Reading side-chain swaps in a minibinder against a putative dihydroneopterin aldolase

The target is a putative dihydroneopterin aldolase protein from Burkholderiaceae.

Target sequence: MKPFEPLNAGGQGWRVVVDELIVMTRIGLYEHEHRAPQPVCIDASLRYRSTPHESNNGLIDYEAWCNRVSAYLEAKTHTRLLETLAVEVAALSFDEWPALDAITLTLHKPKIREGTKRLGLELDWRRADYDAWRMQAAAQQAATQ

Starting binder sequence: EEVKFKVIVEHKEGKIFIFEHLAEGYYDEDGQLSREQVSLDFLAAPNGDDPSEEEIERHRAVQRTPNH

Modelled complex:
Amino acid sequence: MKPFEPLNAGGQGWRVVVDELIVMTRIGLYEHEHRAPQPVCIDASLRYRSTPHESNNGLIDYEAWCNRVSAYLEAKTHTRLLETLAVEVAALSFDEWPALDAITLTLHKPKIREGTKRLGLELDWRRADYDAWRMQAAAQQAATQ
Amino acid sequence: EEVKFKVIVEHKEGKIFIFEHLAEGYYDEDGQLSREQVSLDFLAAPNGDDPSEEEIERHRAVQRTPNH
Repeated sequence: MKPFEPLNAGGQGWRVVVDELIVMTRIGLYEHEHRAPQPVCIDASLRYRSTPHESNNGLIDYEAWCNRVSAYLEAKTHTRLLETLAVEVAALSFDEWPALDAITLTLHKPKIREGTKRLGLELDWRRADYDAWRMQAAAQQAATQ
Repeated sequence: EEVKFKVIVEHKEGKIFIFEHLAEGYYDEDGQLSREQVSLDFLAAPNGDDPSEEEIERHRAVQRTPNH
């Protein structure tokens, strides 16, 4: 089942597809995971709002996106949950690329439990979903701490 | 409000199960989402038979956050 038929969509059918972006980041619930970064594998689909064009806001430069995500995740403090990384990457993507209409992110750690080959987390957001989340996050800041 | 994720589990024998994972957006003292009252509901088995109810419950009981 493919939620992203690559052939159409609101962005006139255009998507940027990134497979197997590997980023070293500090991630995990266990104490020993705080000491050293681990590889996290990211797959992404970045859907255009409208047909790509040359103007400053009409393009999603995939190399710039990969570099930005890598730099962000490599520099941040320890994160406990992949869910947090997914939300943060989605947020920076929507904030910094106005041409982006929807993002699908799949994150997984390469080393996992016995019996399981891969375990991945997927976040699938349209811009409206990010806008709603941002409004909720702003409301929560009033609770402070 | 809740953030909706899919959790995709690929087993060594090749079966894939997809679950819906709902996480409330609580921020802890470090500014990160906390694990809280979340549900894990089976959505699909795209390349094989659906799991039994017992199999689903095992996933719920053991691996609410299998991606840490």

All structures and binding outcomes here are computed predictions, not measurements.

1. The binder's G25, in its second strand, has no steady contact with the target. Is the binder predicted to bind better with G25D? No, worse, so the starting design stays. The variant cannot be placed on the target with confidence, and contacts do not explain the loss. Perhaps the binder's own fold needs glycine here.

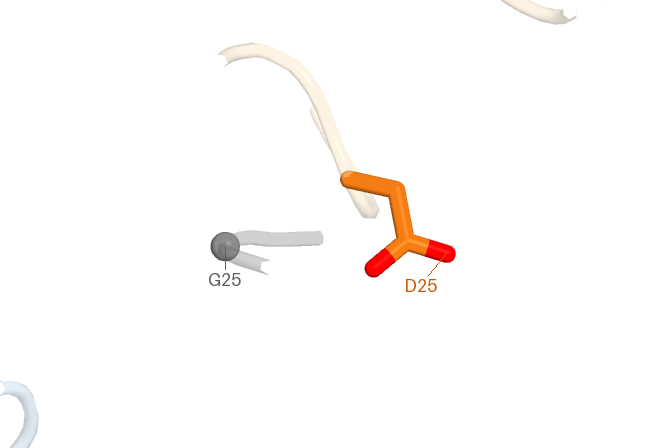
G25D laid onto the earlier pose, with the old residue gray and the new one orange; target residues, blue in close-ups, are too distant to appear. Dashes in these pictures mark polar contacts in a single prediction; a bond that most other predictions lack is treated as absent in the text.

2. In the binder's first strand, E10 pairs its backbone with target K117 and R118, rests against both and forms a salt bridge with K117. Is E10F bad news for binding? Yes, predicted binding suffers, and E10 stays. No reliable pose emerges, but a bulky ring may fit poorly beside these long, charged side chains.

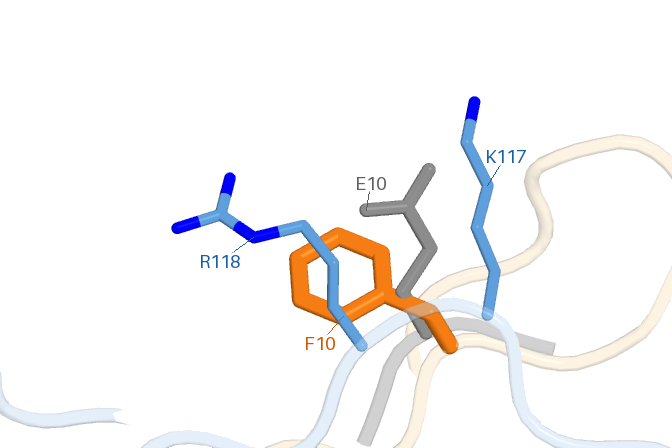
E10F laid onto the earlier pose, with target K117 and R118.

3. The binder's loop residue K12 shares a backbone hydrogen bond with target G115 and lies against G115 and K117. Does K12H favour modelled binding or disfavour it? Neither, it seems, so K12 stays. Histidine keeps those contacts and adds a hydrogen bond to the target's T116 backbone, while binder L33 loses touch with target E83. An extra hydrogen bond need not bring a net gain.

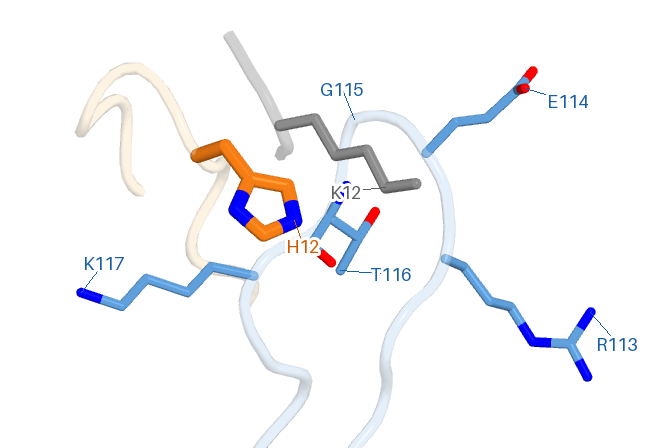
K12H beside target G115, T116 and K117.

4. P66, in the binder's tail, makes no lasting target contact. Does the P66L variant show enhanced predicted affinity over the starting design? Yes, enhanced, and it becomes the best design so far. Leucine settles against target L82, L119 and L121, although binder K6 and E10 lose some packing. Covering this hydrophobic patch probably accounts for the gain.

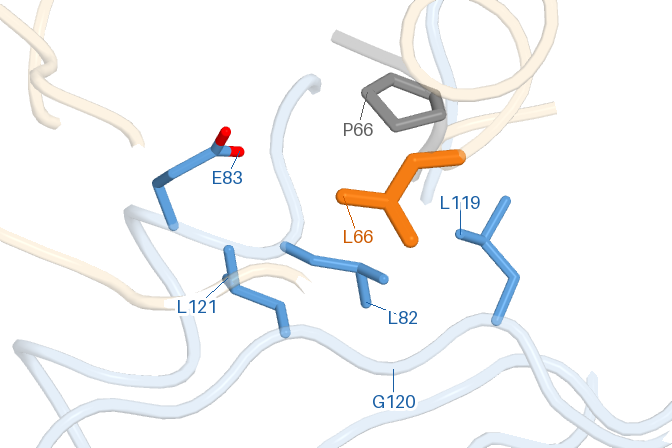
P66L with target L82, L119 and L121.

5. V7, in the binder's first strand, only grazes target L119, G120 and L121. Is binding expected to be better with V7H? No, worse than in the best design so far, which keeps V7. The variant has no dependable pose. A larger, polar ring plausibly suits these leucines less well than valine, which is also a good strand former.

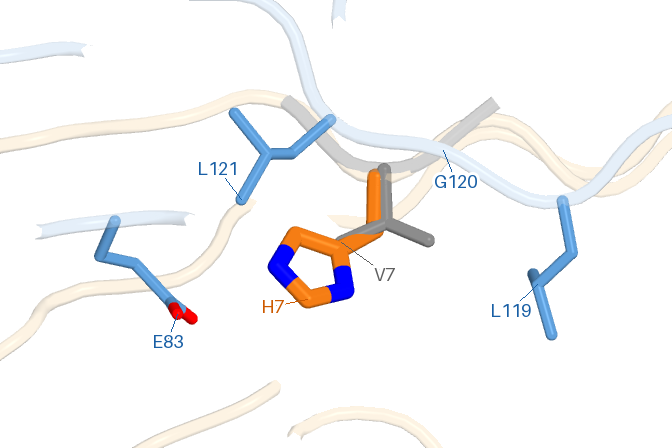
V7H with target E83, L119, G120 and L121.

6. R35, in the binder's third strand, just brushes target L81. Is R35D bad news for predicted binding? No, it is neutral news, and the swap is set aside. Aspartate meets target L81 and forms a salt bridge with target R80, as does binder D28. Exposed charge pairs like these may barely repay the cost of shedding water.

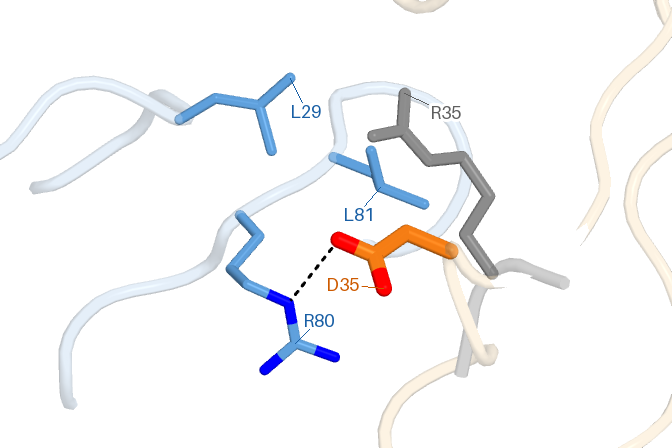
R35D with target L29, R80 and L81.

7. The binder's first-strand F5 nestles against target E83, L121, E122 and L123. Does F5I favour binding or disfavour it? It strongly disfavours it in the prediction, so F5 stays. No trustworthy pose results. Isoleucine is hydrophobic too, which suggests that this site needs the reach and flat face of the ring.

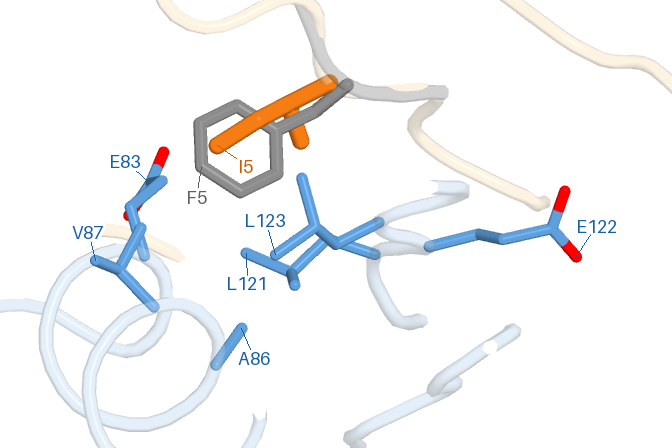
F5I among target E83, V87, L121, E122 and L123.

8. In the best design so far, binder E10 has backbone hydrogen bonds and salt bridges with target K117 and R118. Does E10D enhance computed affinity? No, it greatly diminishes it, and E10 stays. The variant's placement is uncertain. Since the charge is unchanged, aspartate's shorter reach or its weak preference for strands may be responsible.

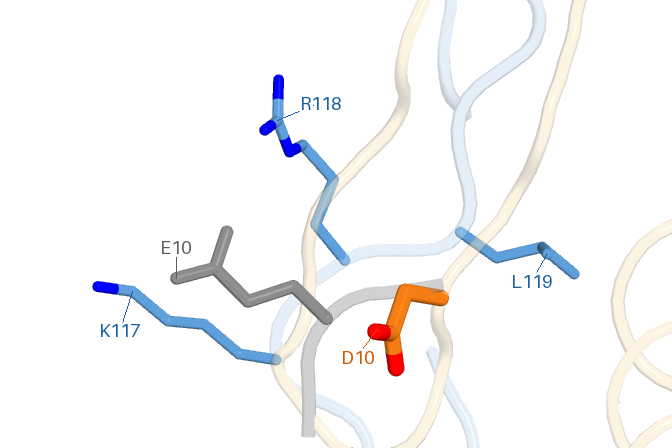
E10D laid onto the earlier pose, with target K117, R118 and L119.

9. The binder's R35 still makes only glancing contact with target L81. Does the binder bind better with R35V? No, it is predicted to bind about the same, so R35 remains. Valine lies against target E83 and T84, while binder E1 picks up target W133 and binder L33 picks up target V87. Valine may bury too little surface to matter.

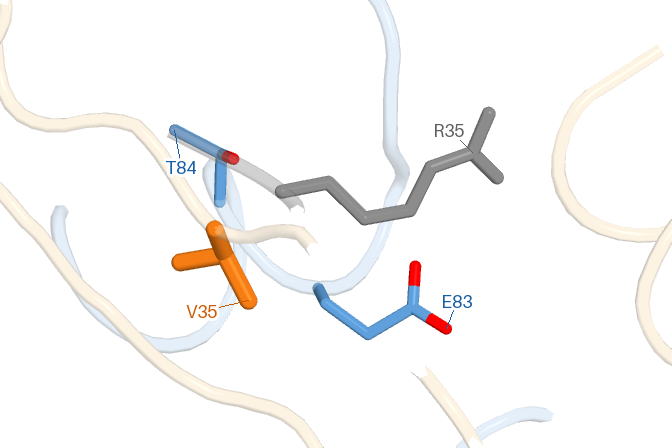
R35V with target E83 and T84, the old binder laid onto the new pose.

10. Again the binder's R35 starts out skimming target L81. Is R35F bad news for binding? No, very good news: predicted binding rises sharply, and P66L+R35F is the best design so far. The ring covers target E83, T84 and V87. Binder F5 also gains target V87, while target L119 trades contact with binder L66 for binder V7. Phenylalanine likely fills space along this target helix that neither aspartate nor valine can.

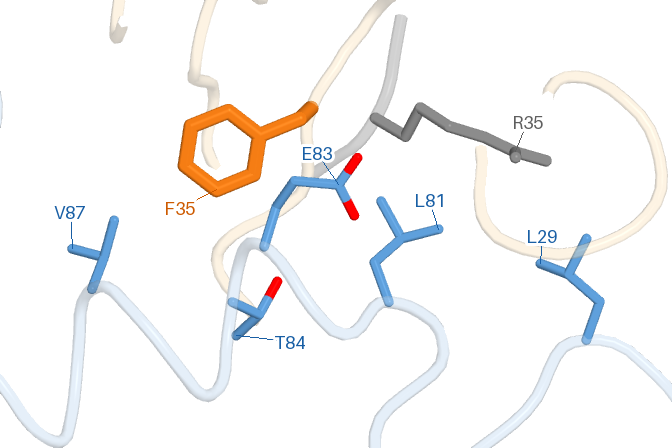
R35F with target L81, E83, T84 and V87.

11. In the current pose, the binder's tail residue L66 only lightly touches target L29 and R113. Does L66I favour predicted binding or disfavour it? Neither, it seems, and L66 stays. Isoleucine leans on target R113 and L119, and binder H68 reaches target L29. The tail appears adaptable enough to use either hydrophobic shape.

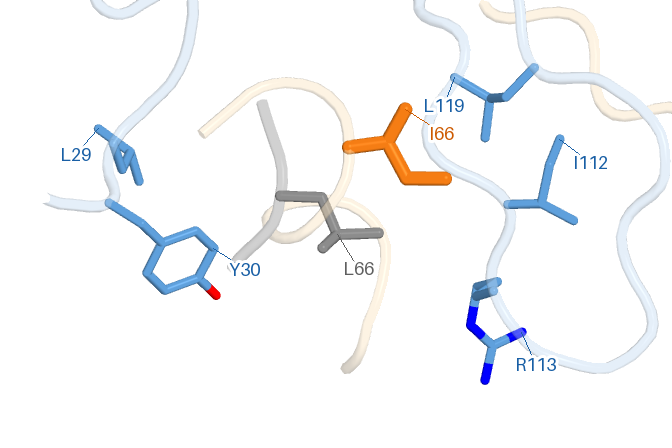
L66I with target L29, R113 and L119.

12. Q63, in the binder's helix, scarcely reaches target E83. Does the Q63A variant show enhanced modelled affinity over the best design so far? Yes, greatly enhanced, and the swap is carried forward. Alanine itself merely grazes target L119, but binder T65 gains hydrogen bonds to target R113 and binder L66 regains target L82. Binder V7, K12 and V62 lose some packing. The benefit seems indirect: a smaller side chain may let the helix end and tail seat better.

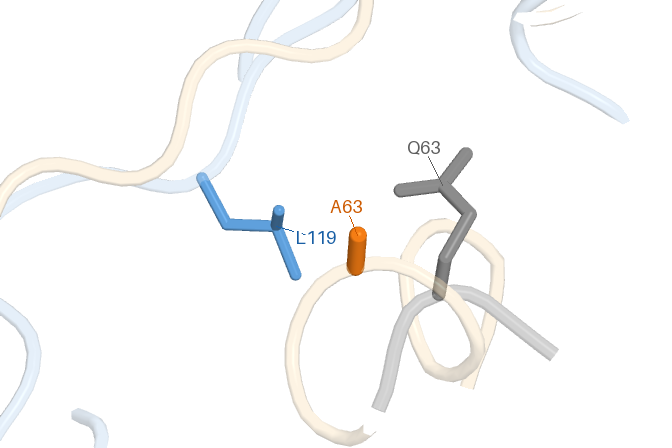
Q63A with target L119, the old binder laid onto the new pose.

13. The binder's tail residue N67 rests on target L29 and L81 and hydrogen-bonds to target E83 and the L82 backbone. Is predicted binding better with N67R? No, worse, so N67 stays. Arginine keeps the packing and forms a salt bridge with target E83, but asparagine's hydrogen bonds vanish, as do those between binder T65 and target R113. A compact amide probably positions the tail better than a long, charged chain.

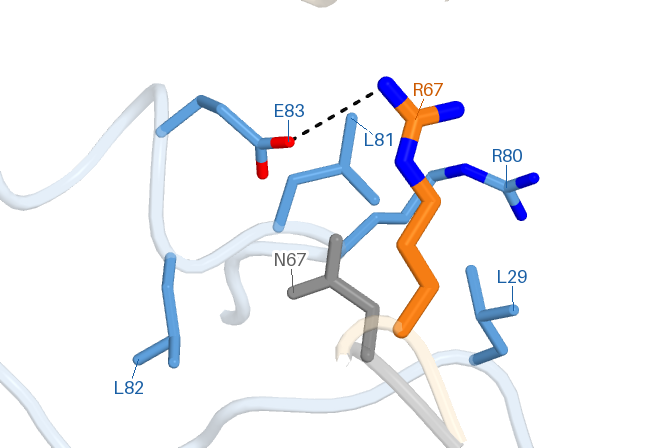
N67R with target L29, L81, L82 and E83.

14. Binder E10 still holds target K117 and R118 through backbone pairing, packing and salt bridges. Is E10L bad news for binding? No, the prediction is neutral, and E10 is retained. Leucine preserves the pairing and packing, so the charge looks dispensable. Although steps 2 and 8 use earlier designs, the comparison suggests a need for a side chain that suits a strand better than aspartate and is less bulky than phenylalanine.

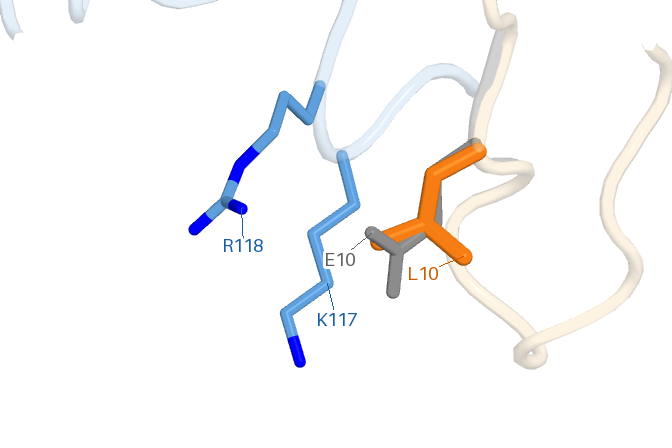
E10L with target K117 and R118.

15. The binder's first-strand I8 pairs its backbone with target G120 and touches target E122. Does I8T favour computed binding or disfavour it? Neither, apparently, so I8 stays. Threonine keeps the backbone bond but gives up the packing, and binder E10 loses its packing against target R118. The backbone bond may be what counts here.

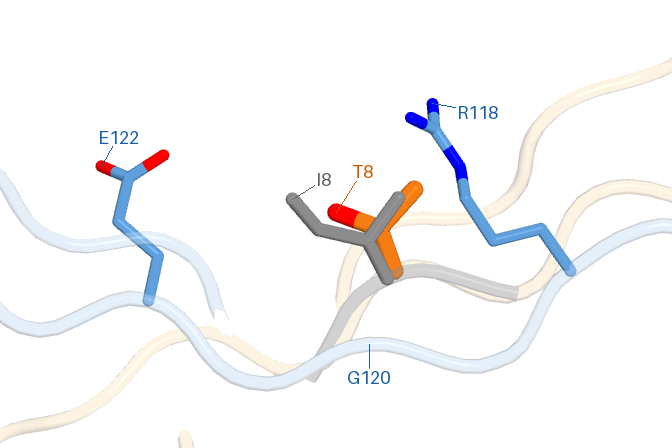
I8T with target R118, G120 and E122.

16. Binder I8 thus remains bonded to target G120 and in contact with target E122. Does I8V show enhanced predicted affinity? No, comparable, and I8 stays again. Valine likewise keeps only the backbone bond. Isoleucine, threonine and valine all branch near the backbone and suit strands, which may make them interchangeable here.

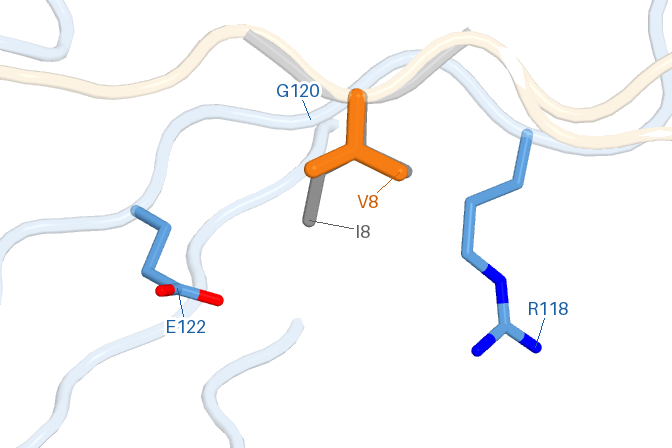
I8V with target R118, G120 and E122.

17. Q32, in the binder's third strand, hydrogen-bonds to the target's H78 backbone and sits against target T79. Is the binder expected to bind better with Q32N? No, about the same, and Q32 is kept. The shorter amide has no steady target contact, so glutamine's interactions probably contribute little.

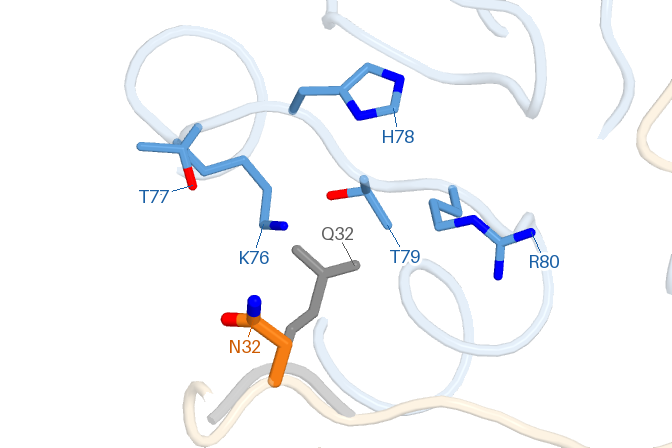
Q32N with target H78, T79 and R80.

18. The binder's second-strand Y27 lies against Q141 in a target helix. Is Y27N bad news for modelled binding? No, it makes little difference, and Y27 stays. Asparagine has no lasting hold on the target, which suggests that this ring's contact is peripheral.

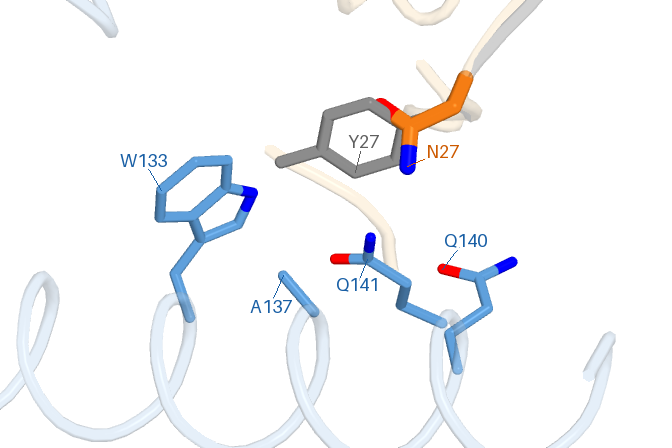
Y27N with target W133, A137, Q140 and Q141.

19. L43, in the binder's third strand, sits away from the target. Does L43I favour predicted binding or disfavour it? Neither, it seems, and L43 stays. Isoleucine makes no steady contact either, and so mild a swap presumably leaves the fold intact.

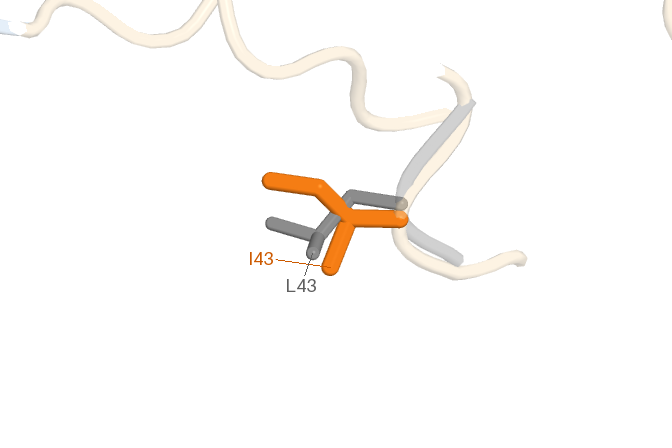
L43I, with no target residue near enough to draw.

The best design overall is P66L+R35F+Q63A. It has a confidently modelled interface and is predicted to bind far better than the start.

Final binder sequence: EEVKFKVIVEHKEGKIFIFEHLAEGYYDEDGQLSFEQVSLDFLAAPNGDDPSEEEIERHRAVARTLNH

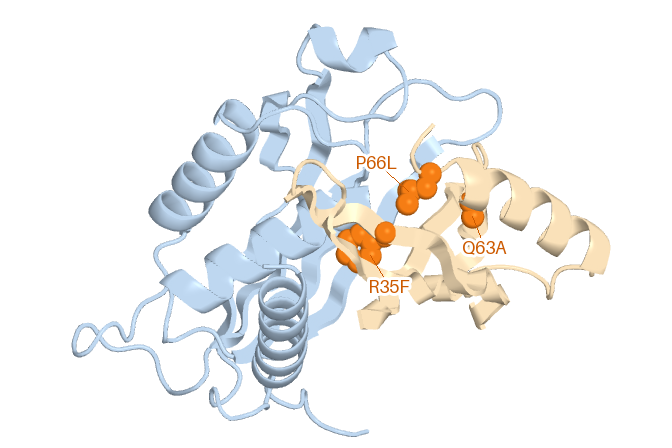
The whole final complex, with the target pale blue, the binder pale orange and the side chains changed by P66L+R35F+Q63A as orange spheres.

What does this target want from a binder? The predictions favour a strand whose backbone pairs with the target's, here through binder K6, I8, E10 and K12 along the target stretch from G115 to E122. They favour aromatic rings at binder positions 5 and 35, against the target helix bearing E83 and V87. Toward the tail, they favour a small residue at binder position 63, leucine or isoleucine at 66 near target L119, and asparagine at 67 to hydrogen-bond with target L82 and E83.

On the binder, position 8 tolerates threonine or valine, position 10 accepts glutamate or leucine, and the contacts of Y27 and Q32 appear optional. The predictions argue against isoleucine in place of the ring at 5, histidine at 7, aspartate or phenylalanine at 10, aspartate at 25 and arginine at 67. Overall, they favour close fit and preserved backbone hydrogen bonds over added salt bridges.